# Side-chain changes in a minibinder against a bacterial ACT domain protein

## The target and its site

The target was a bacterial ACT domain-containing protein, and the sequence used may represent only one of its domains. The site combined a helix bearing charged residues and methionine, a proline-containing loop, and neighbouring strands and loops with both aromatic and polar groups.

Target sequence: MKLKQIVISIENSPTRLYNVIKAMGDAGINLRALNLVDTGAFGQLRLLVSDTAKARRILMEMSIPAFVNEVVATEIPDEPGSLANVMLPLLKAGIRIEFMYAYIGSSAGSAVMIFCFSDNDRAIEVLKENGIRILDATIFDIRE

The binder was a 63-residue miniprotein that met this surface with two helices.

Starting binder sequence: KKTPEEKLEELLRRHKRIEEFYKRRLEREGVSSEEIERRLKELREEMREQVEEFKEYFKEKSQ

This is the structural model for those sequences.
């Protein structure tokens, strides 16, 4: 029940970021979720895309290193306090959130959060024990 | 237009720069030398796998 996230390290240049984003769009790839983190000389772009294998081939054509991480997607009620309710059992289990970001295009009444945990497998167990819904690639219409 | 060999060379240069930057960042964050070496070893293995995938992709495409 883990998703494949593409991670790209890009020199901090508006042109390089634009070129990557344009290449994805030109290839018909939708960005399902994204997060850009500035780490100094490089930016780190995290992507969930509609076609992971195709995105990786495009990046190879551009000679851009593309790494893959596993992440967990959870459905959270779009209400005050819902994120804290998800975080509390993880905190009690000693599981850290390495990073998180929101999914693009949530439905009414629900938000979808993308997490990377210090221990993803254990986090999945804790979330399920606490009735928190975990979403897979089928729900996101993500190929591979 | 770049050849597959030229693209591979650029990929390898970017791998080297990413590794150097990653190591320096971990050092600045105070990560222990032992943990830095463990993370670099994982990164290099991923880079090696990526190079093999790159070579397979362009070999297939050259048909």
């Amino acid at each position: 029940m883990k998703l494949k996230q593409i991670v790209i390290s890009i020199e901090n240049s508006p042109t390089r970021l634009y070129n990557v984003i344009k290449a994805m769009g030109d290839a018909g790839i939708n960005l399902r979720a994204l997060n850009l983190v500035d780490t100094g000389a490089f930016g780190q772009l995290r992507l969930l895309v509609s076609d992971t294998a195709k995105a990786r081939r495009i990046l190879m054509e551009m000679s851009i290193p593309a790494f893959v991480n596993e992440v967990v997607a959870t459905e959270i009620p779009d209400e005050p306090g819902s994120l804290a309710n998800v975080m509390l059992p993880l905190l009690k289990a000693g599981i850290r959130i390495e990073f998180m970001y929101a999914y693009i295009g949530s439905s009414a009444g629900s938000a979808v959060m993308i997490f990377c945990f210090s221990d993803n497998d254990r986090a999945i167990e804790v979330l399920k024990e606490n009735g928190i819904r975990i979403l897979d690639a089928t729900i996101f219409d993500i190929r591979e | 237009k770049k050849t597959p060999e030229e693209k591979l060379e650029e990929l390898l240069r970017r791998h080297k720069r990413i590794e150097e930057f990653y190591k320096r960042r971990l050092e600045r964050e105070g990560v222990s030398s032992e943990e830095i070496e463990r993370r670099l070893k994982e990164l290099r293995e991923e880079m090696r796998e990526q190079v093999e995938e790159f070579k397979e992709y362009f070999k297939e495409k050259s048909q």

All structures and effects on binding described here were computed, and none was measured. Each mutant was made from, and compared with, the best design up to that point, called the baseline.

## The faces of the two helices

With Val31→Ala + Gln50→Tyr in place, the binder was predicted to bind the target better, and this mutant became the baseline. Binder position 31, in a loop, had no lasting target contact in either form. On helix 2, Gln50 had rested on target Pro65 and hydrogen-bonded to the backbone of Ala66. Tyr50 spread across target Arg56, Met60, Pro65 and Ala66 and bonded to the backbone of Ile64. A broad ring with a polar tip probably suited this mix of nonpolar surface and exposed backbone, although the pair of mutations alone could not establish that.

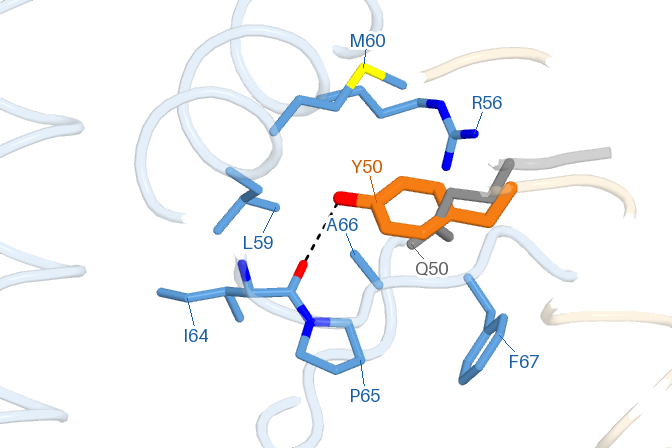
Gln50→Tyr near target Arg56, Met60, Ile64 and Pro65, with the old side chain in gray, the new one in orange and target residues in blue. In every panel, a dashed line is a polar contact in that particular model; a bond that most other predictions lack is treated as absent in the text.

Phe21→Leu + Tyr50→Arg greatly weakened predicted binding. On binder helix 1, Phe21 had covered the target stretch from Thr39 to Phe42, while Tyr50 had occupied the surface around Met60 and Pro65. The mutant could not be placed reliably, so its contacts were unknown. Repulsion between the new arginine and target Arg56 was one possible cause, but the mutations were not separated.

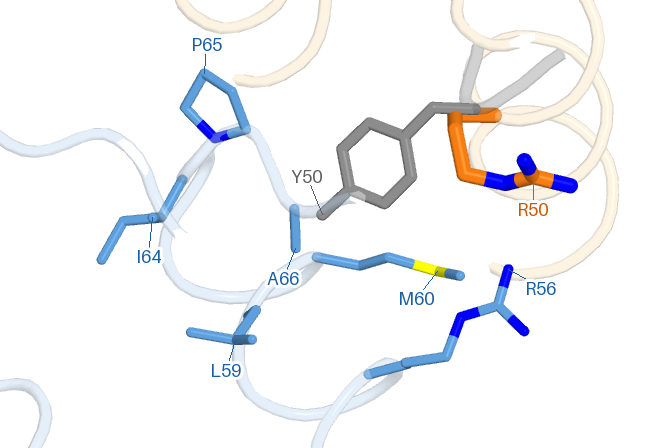
Tyr50→Arg with target Arg56, Met60 and Pro65.

The binder with Arg17→Trp + Tyr57→Asp was a much weaker predicted hit than the baseline. Binder Arg17 had formed a salt bridge with target Glu11 and touched Phe42. Binder Tyr57 had lain against target Arg57, Met60 and Glu61, hydrogen-bonding to the last. No dependable model of the complex emerged. Tryptophan could not keep the salt bridge, and aspartate would replace a ring with a negative charge near target Glu61, so either might have contributed.

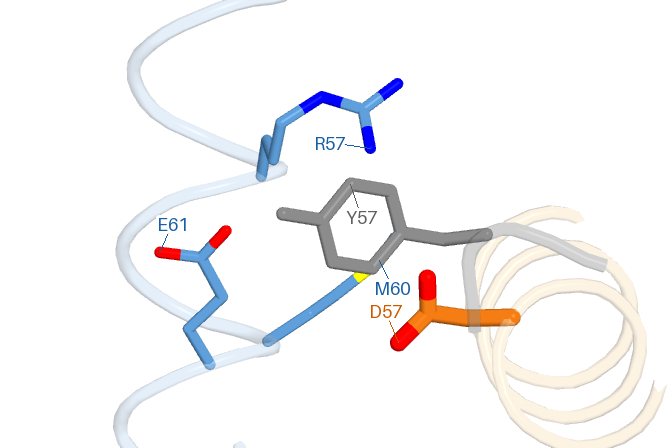
Tyr57→Asp with target Arg57, Met60 and Glu61.

## The margins of the interface

With Glu53→Ala in place, the binder was expected to bind about as well as before, and the baseline was kept. Binder Glu53 had formed a salt bridge with target Arg56, whereas alanine only grazed Arg56 and Met60. Binder Glu49, a helical turn away, paired with the arginine instead, which may have compensated.

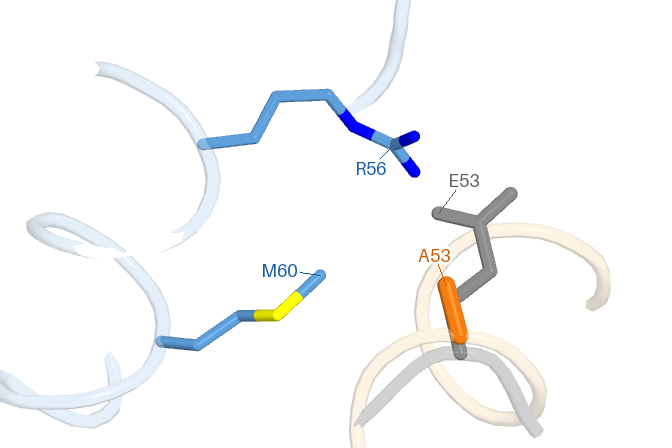
Glu53→Ala beside target Arg56 and Met60.

Leu11→Val weakened computed binding. On binder helix 1, leucine had reached target Ser63, Ile64 and Pro65. Valine kept Ser63 and Pro65 but lost Ile64. Its branching close to the backbone, which is also less favorable in a helix, probably made it a poorer fit against this loop.

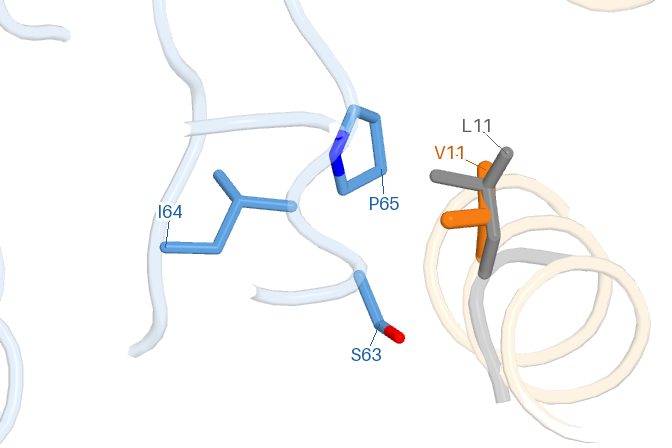
Leu11→Val beside target Ser63, Ile64 and Pro65.

The binder with Arg25→His + Leu43→Ala was a comparable hit in the predictions and was not carried forward. Binder position 25 only brushed target Thr39 with either side chain. Shortening binder Leu43 removed its contact with target Phe67, suggesting that this contact was dispensable here.

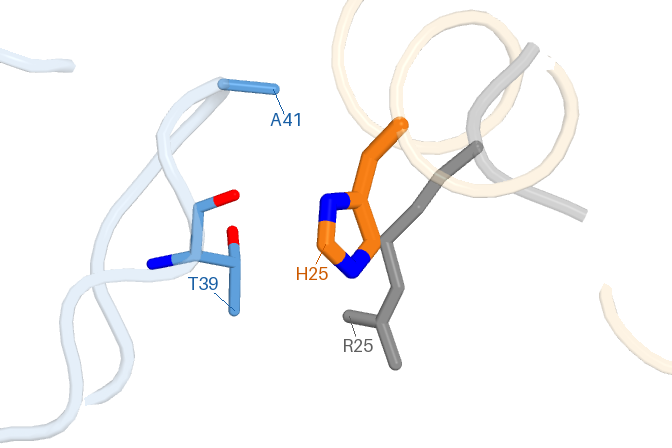
Arg25→His near target Thr39 and Ala41.

With Glu53→Asp + Lys61→Phe in place, the binder was predicted to bind less well. Binder Asp53 kept the salt bridge to target Arg56. Binder Lys61 had paired with target Glu61, which phenylalanine hardly reached. Losing that charge pair was a plausible cause, although binder Tyr50 also lost its packing against target Arg56, as did binder Phe58 against Met60.

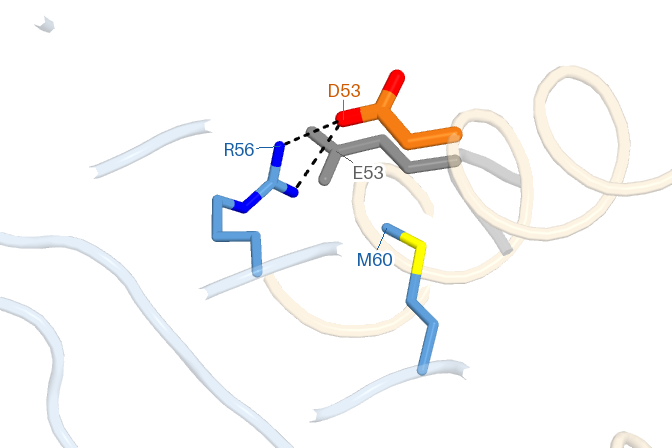
Glu53→Asp beside target Arg56 and Met60.

Phe21→Asn + Glu46→Arg improved predicted binding, and both mutations entered the baseline. Binder Asn21 exchanged the ring's broad packing for a hydrogen bond to the backbone of target Thr39. On helix 2, Arg46 lay against target Phe67, as glutamate had, and added hydrogen bonds to Asn69 and the backbone of Val68. Both new side chains are hydrogen-bond donors that may have suited these polar groups, but their individual contributions were unresolved.

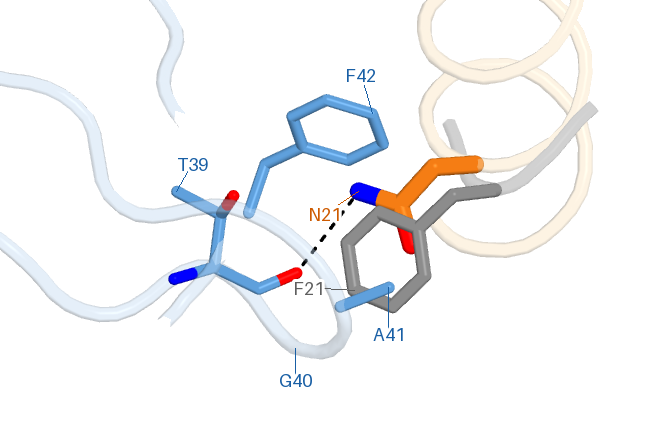
Phe21→Asn beside target Thr39, Gly40, Ala41 and Phe42.

## Around target Pro65

The binder with Tyr50→Gln was a much weaker predicted hit than the baseline. Glutamine returned to touching target Pro65 and bonding to the Ala66 backbone, giving up Arg56, Met60 and the bond to Ile64. This reversal isolated binder position 50 and supported tyrosine as the source of the earlier gain.

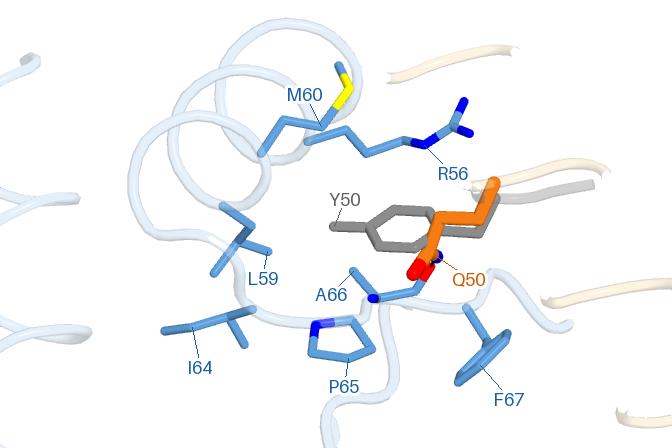
Tyr50→Gln among target Arg56, Met60, Ile64, Pro65 and Ala66.

With Leu11→Ile + Arg46→Lys in place, the binder was expected to bind worse. Binder Ile11 kept target Ser63 but lost Pro65. Binder Lys46 stayed against target Phe67 without the hydrogen bonds to Val68 and Asn69. Nearby, binder Lys7 and Arg14 lost backbone hydrogen bonds with target Ser63 and Met62, respectively. Preserving hydrophobicity and charge was apparently insufficient when side-chain shape changed.

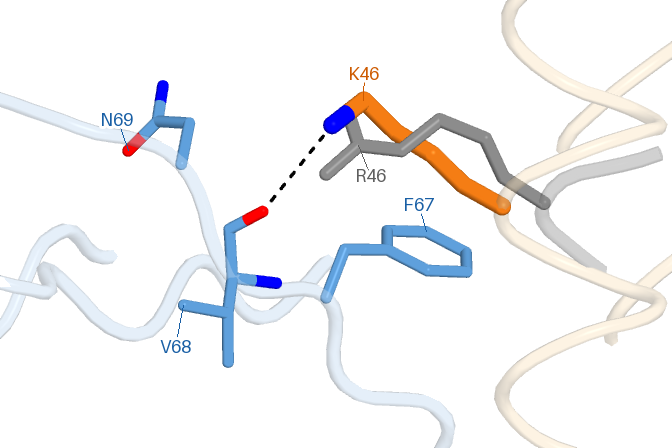
Arg46→Lys beside target Phe67, Val68 and Asn69.

Leu11→Ile + Arg14→Lys weakened modelled binding. Binder Ile11 again lost target Pro65. Binder Lys14 retained target Pro65 and the bond to the Ser63 backbone, but lacked arginine's salt bridge to Glu11 and bond to the Met62 backbone. Its positive charge remained near target Arg16. Arginine's branched tip may have engaged these partners better, although the isoleucine shared with the previous mutant could also explain the decline.

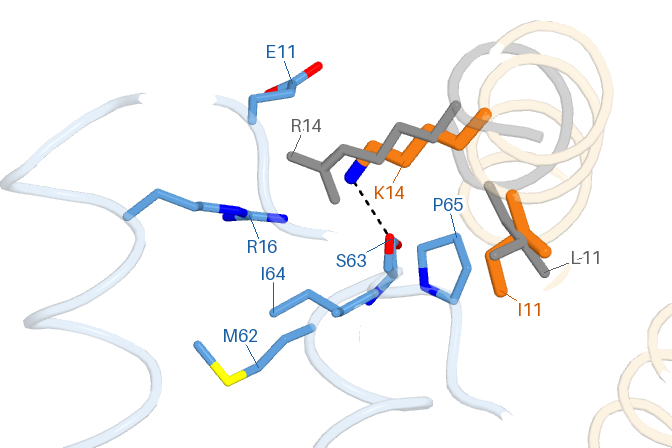
Leu11→Ile + Arg14→Lys near target Glu11, Arg16, Met62, Ser63 and Pro65.

The binder with Ile18→Glu was a comparable predicted hit, leaving the baseline unchanged. Binder Ile18 had contacted target Ser9, Phe42 and Pro65. Glutamate kept Ser9 and Phe42 and added a hydrogen bond to the serine. That bond may have offset losses elsewhere, including the contacts of binder Leu43 and Met47 with target Phe67.

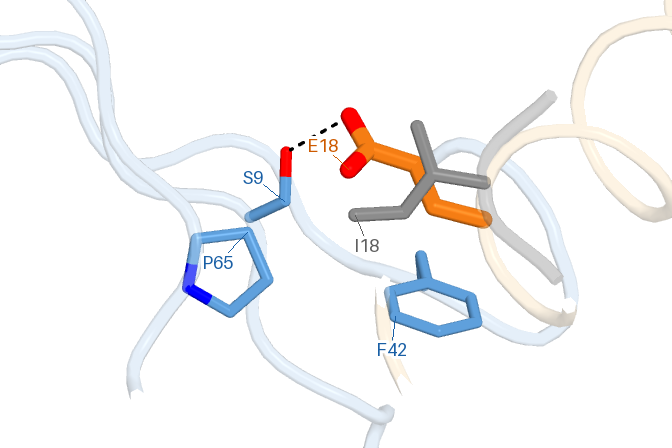
Ile18→Glu near target Ser9, Phe42 and Pro65.

## The surfaces at target Met60 and Phe42

With Phe54→Tyr + Phe58→Met in place, the binder was predicted to bind far worse. Both phenylalanines on helix 2 had pressed against target Met60. Binder Tyr54 still did, whereas Met58 kept only its contact with target Glu61. Binder Arg46 also lost its bond to target Asn69. An added hydroxyl and a missing ring could each have disturbed the nonpolar cover over the methionine.

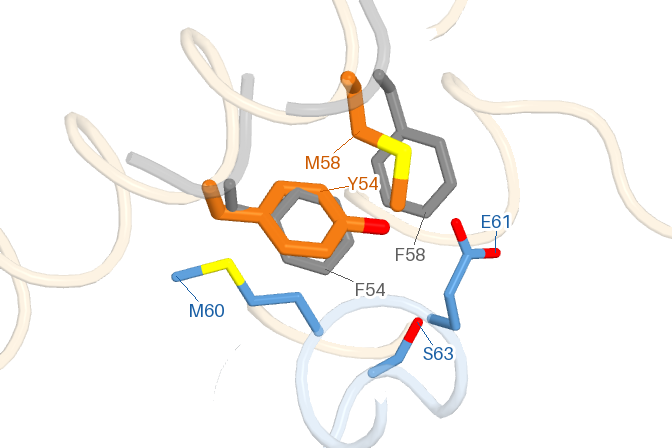
Phe54→Tyr + Phe58→Met beside target Met60, Glu61 and Ser63.

Phe54→His sharply weakened predicted binding. Histidine stayed against target Met60 and even gained a hydrogen bond to its backbone, so the contacts did not explain the result. One possibility was that this binder position needed a fully nonpolar ring, since burying a polar one costs interactions with water.

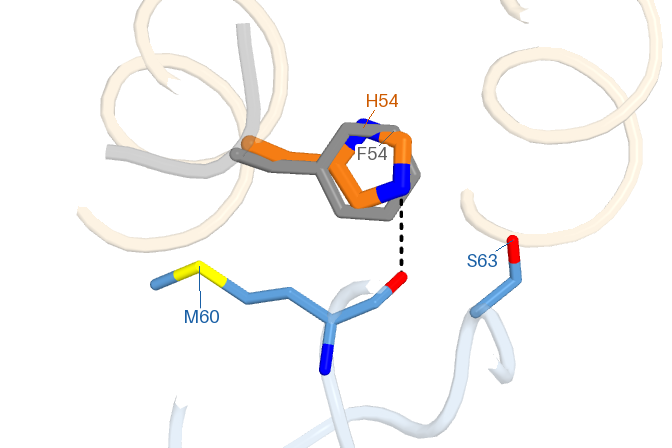
Phe54→His beside target Met60 and Ser63.

The binder with Ile18→Leu was a stronger predicted hit and became the baseline. Leucine retained target Ser9 and Phe42 and reached Phe67 in place of Pro65, while binder Asn21 gained contact with target Ala41. Moving the side-chain branch outward probably gave a better fit against the target's phenylalanines at no change in size.

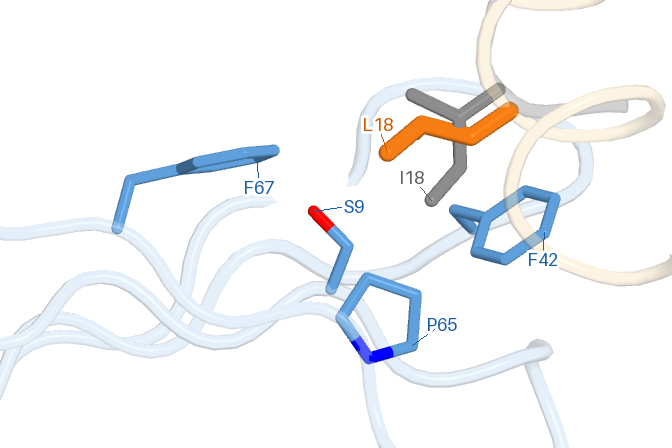
Ile18→Leu among target Ser9, Phe42, Pro65 and Phe67.

With Arg17→Ala in place, the binder was expected to bind about equally well, and arginine was retained. Alanine still touched target Phe42 but lost the salt bridge to Glu11. Binder Arg14 also paired with that glutamate in the baseline, which may have made Arg17 redundant.

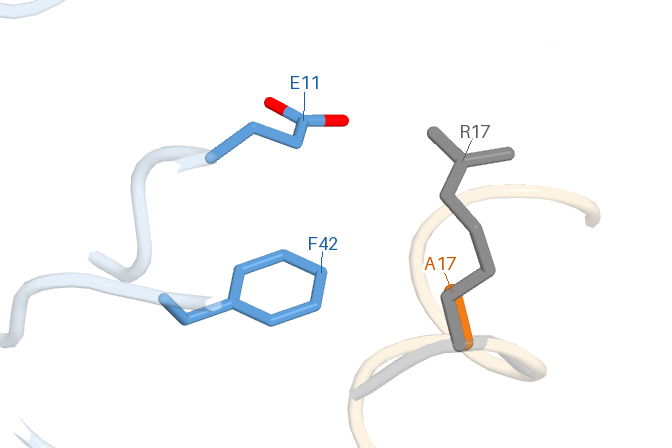
Arg17→Ala near target Glu11 and Phe42.

Phe58→Leu greatly weakened computed binding. Binder Phe58 had covered target Met60 and Glu61, and the mutant had no reliable bound arrangement. Hydrophobicity alone thus seemed insufficient here. A need for the ring's size or flatness would also fit the earlier mutant containing Met58.

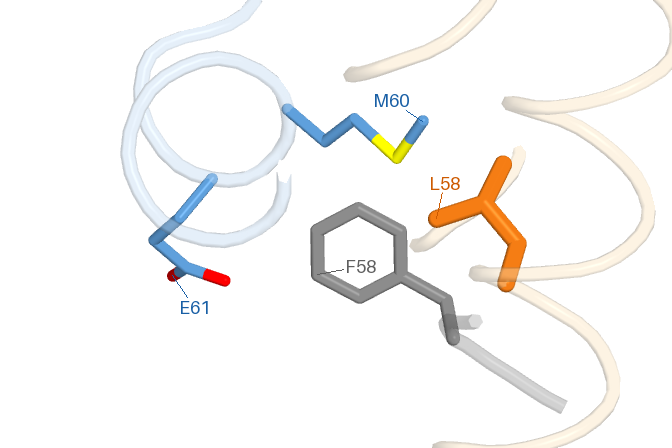
Phe58→Leu with target Met60 and Glu61.

The binder with Asn21→Phe + Phe54→Leu was a much weaker predicted hit than the baseline. Binder Phe21 lay against target Thr39, Ala41 and Phe42 without asparagine's hydrogen bonds to Thr39 and Ala41. Binder Leu54 still touched target Met60, but binder Phe58 lost Met60 and Glu61, and Leu18 lost target Phe67. Either mutation could have loosened the neighbouring packing.

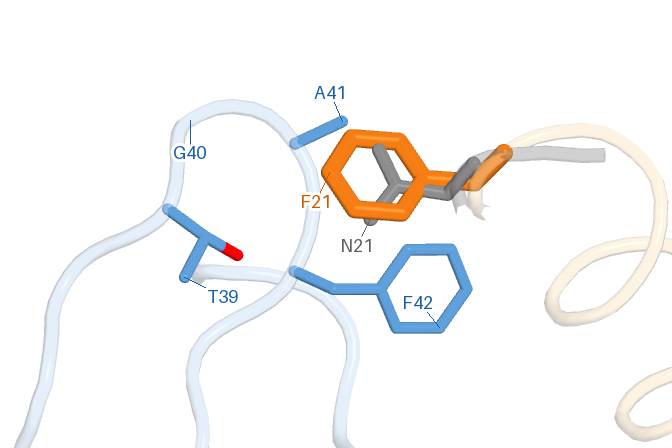
Asn21→Phe beside target Thr39, Gly40, Ala41 and Phe42.

With Leu18→Val in place, the binder was predicted to bind about the same, and leucine was kept. Valine touched only target Phe42, losing Ser9 and Phe67. The contacts did not explain this tolerance, which cautioned against attributing leucine's earlier gain to Phe67 alone.

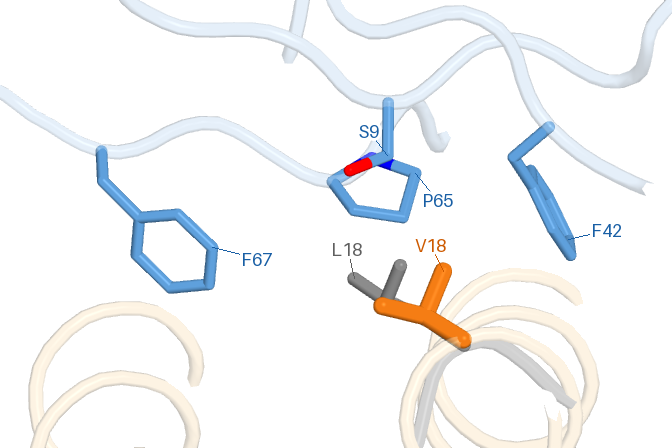
Leu18→Val near target Ser9, Phe42, Pro65 and Phe67.

## The whole interface

The best design carried Ile18→Leu + Phe21→Asn + Val31→Ala + Glu46→Arg + Gln50→Tyr. It was predicted to bind far better than the starting binder, and its interface was modelled with confidence.

Final binder sequence: KKTPEEKLEELLRRHKRLEENYKRRLEREGASSEEIERRLKELRERMREYVEEFKEYFKEKSQ

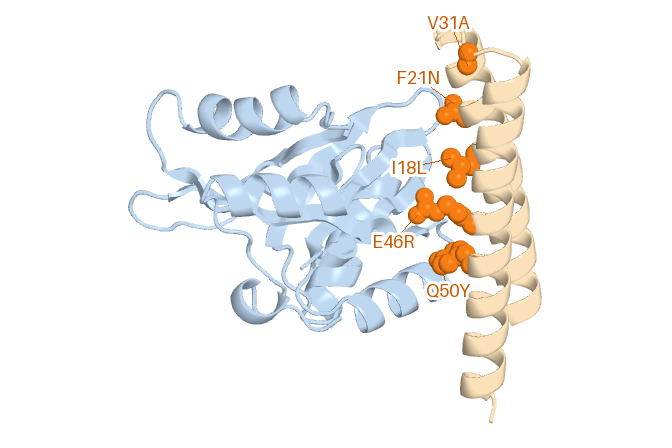
The final complex, with the target in pale blue, the binder in pale orange and side chains that differ from the start as orange spheres.

The predictions most clearly favored aromatic cover around target Met60, provided by binder Tyr50, Phe54 and Phe58. Binder Tyr57 and Lys61 engaged the adjacent target Glu61, though each was changed only alongside another residue. Along the target loop from Ser63 to Pro65, the favored design used binder Leu11 for packing and Arg14 for backbone hydrogen bonds. Binder Asn21 and Arg46 were favored as a pair, offering hydrogen bonds around target Thr39 and Asn69. At binder position 18, leucine was preferred to isoleucine, with valine comparable to leucine.

The predictions argued against glutamine at binder position 50, histidine at 54, leucine at 58 and valine at 11. Less directly, they disfavored isoleucine at 11 and lysine in place of arginine at 14 or 46. Binder positions 17, 25, 43 and 53 each tolerated a smaller side chain, and so appeared safer to vary than the rings facing target Met60.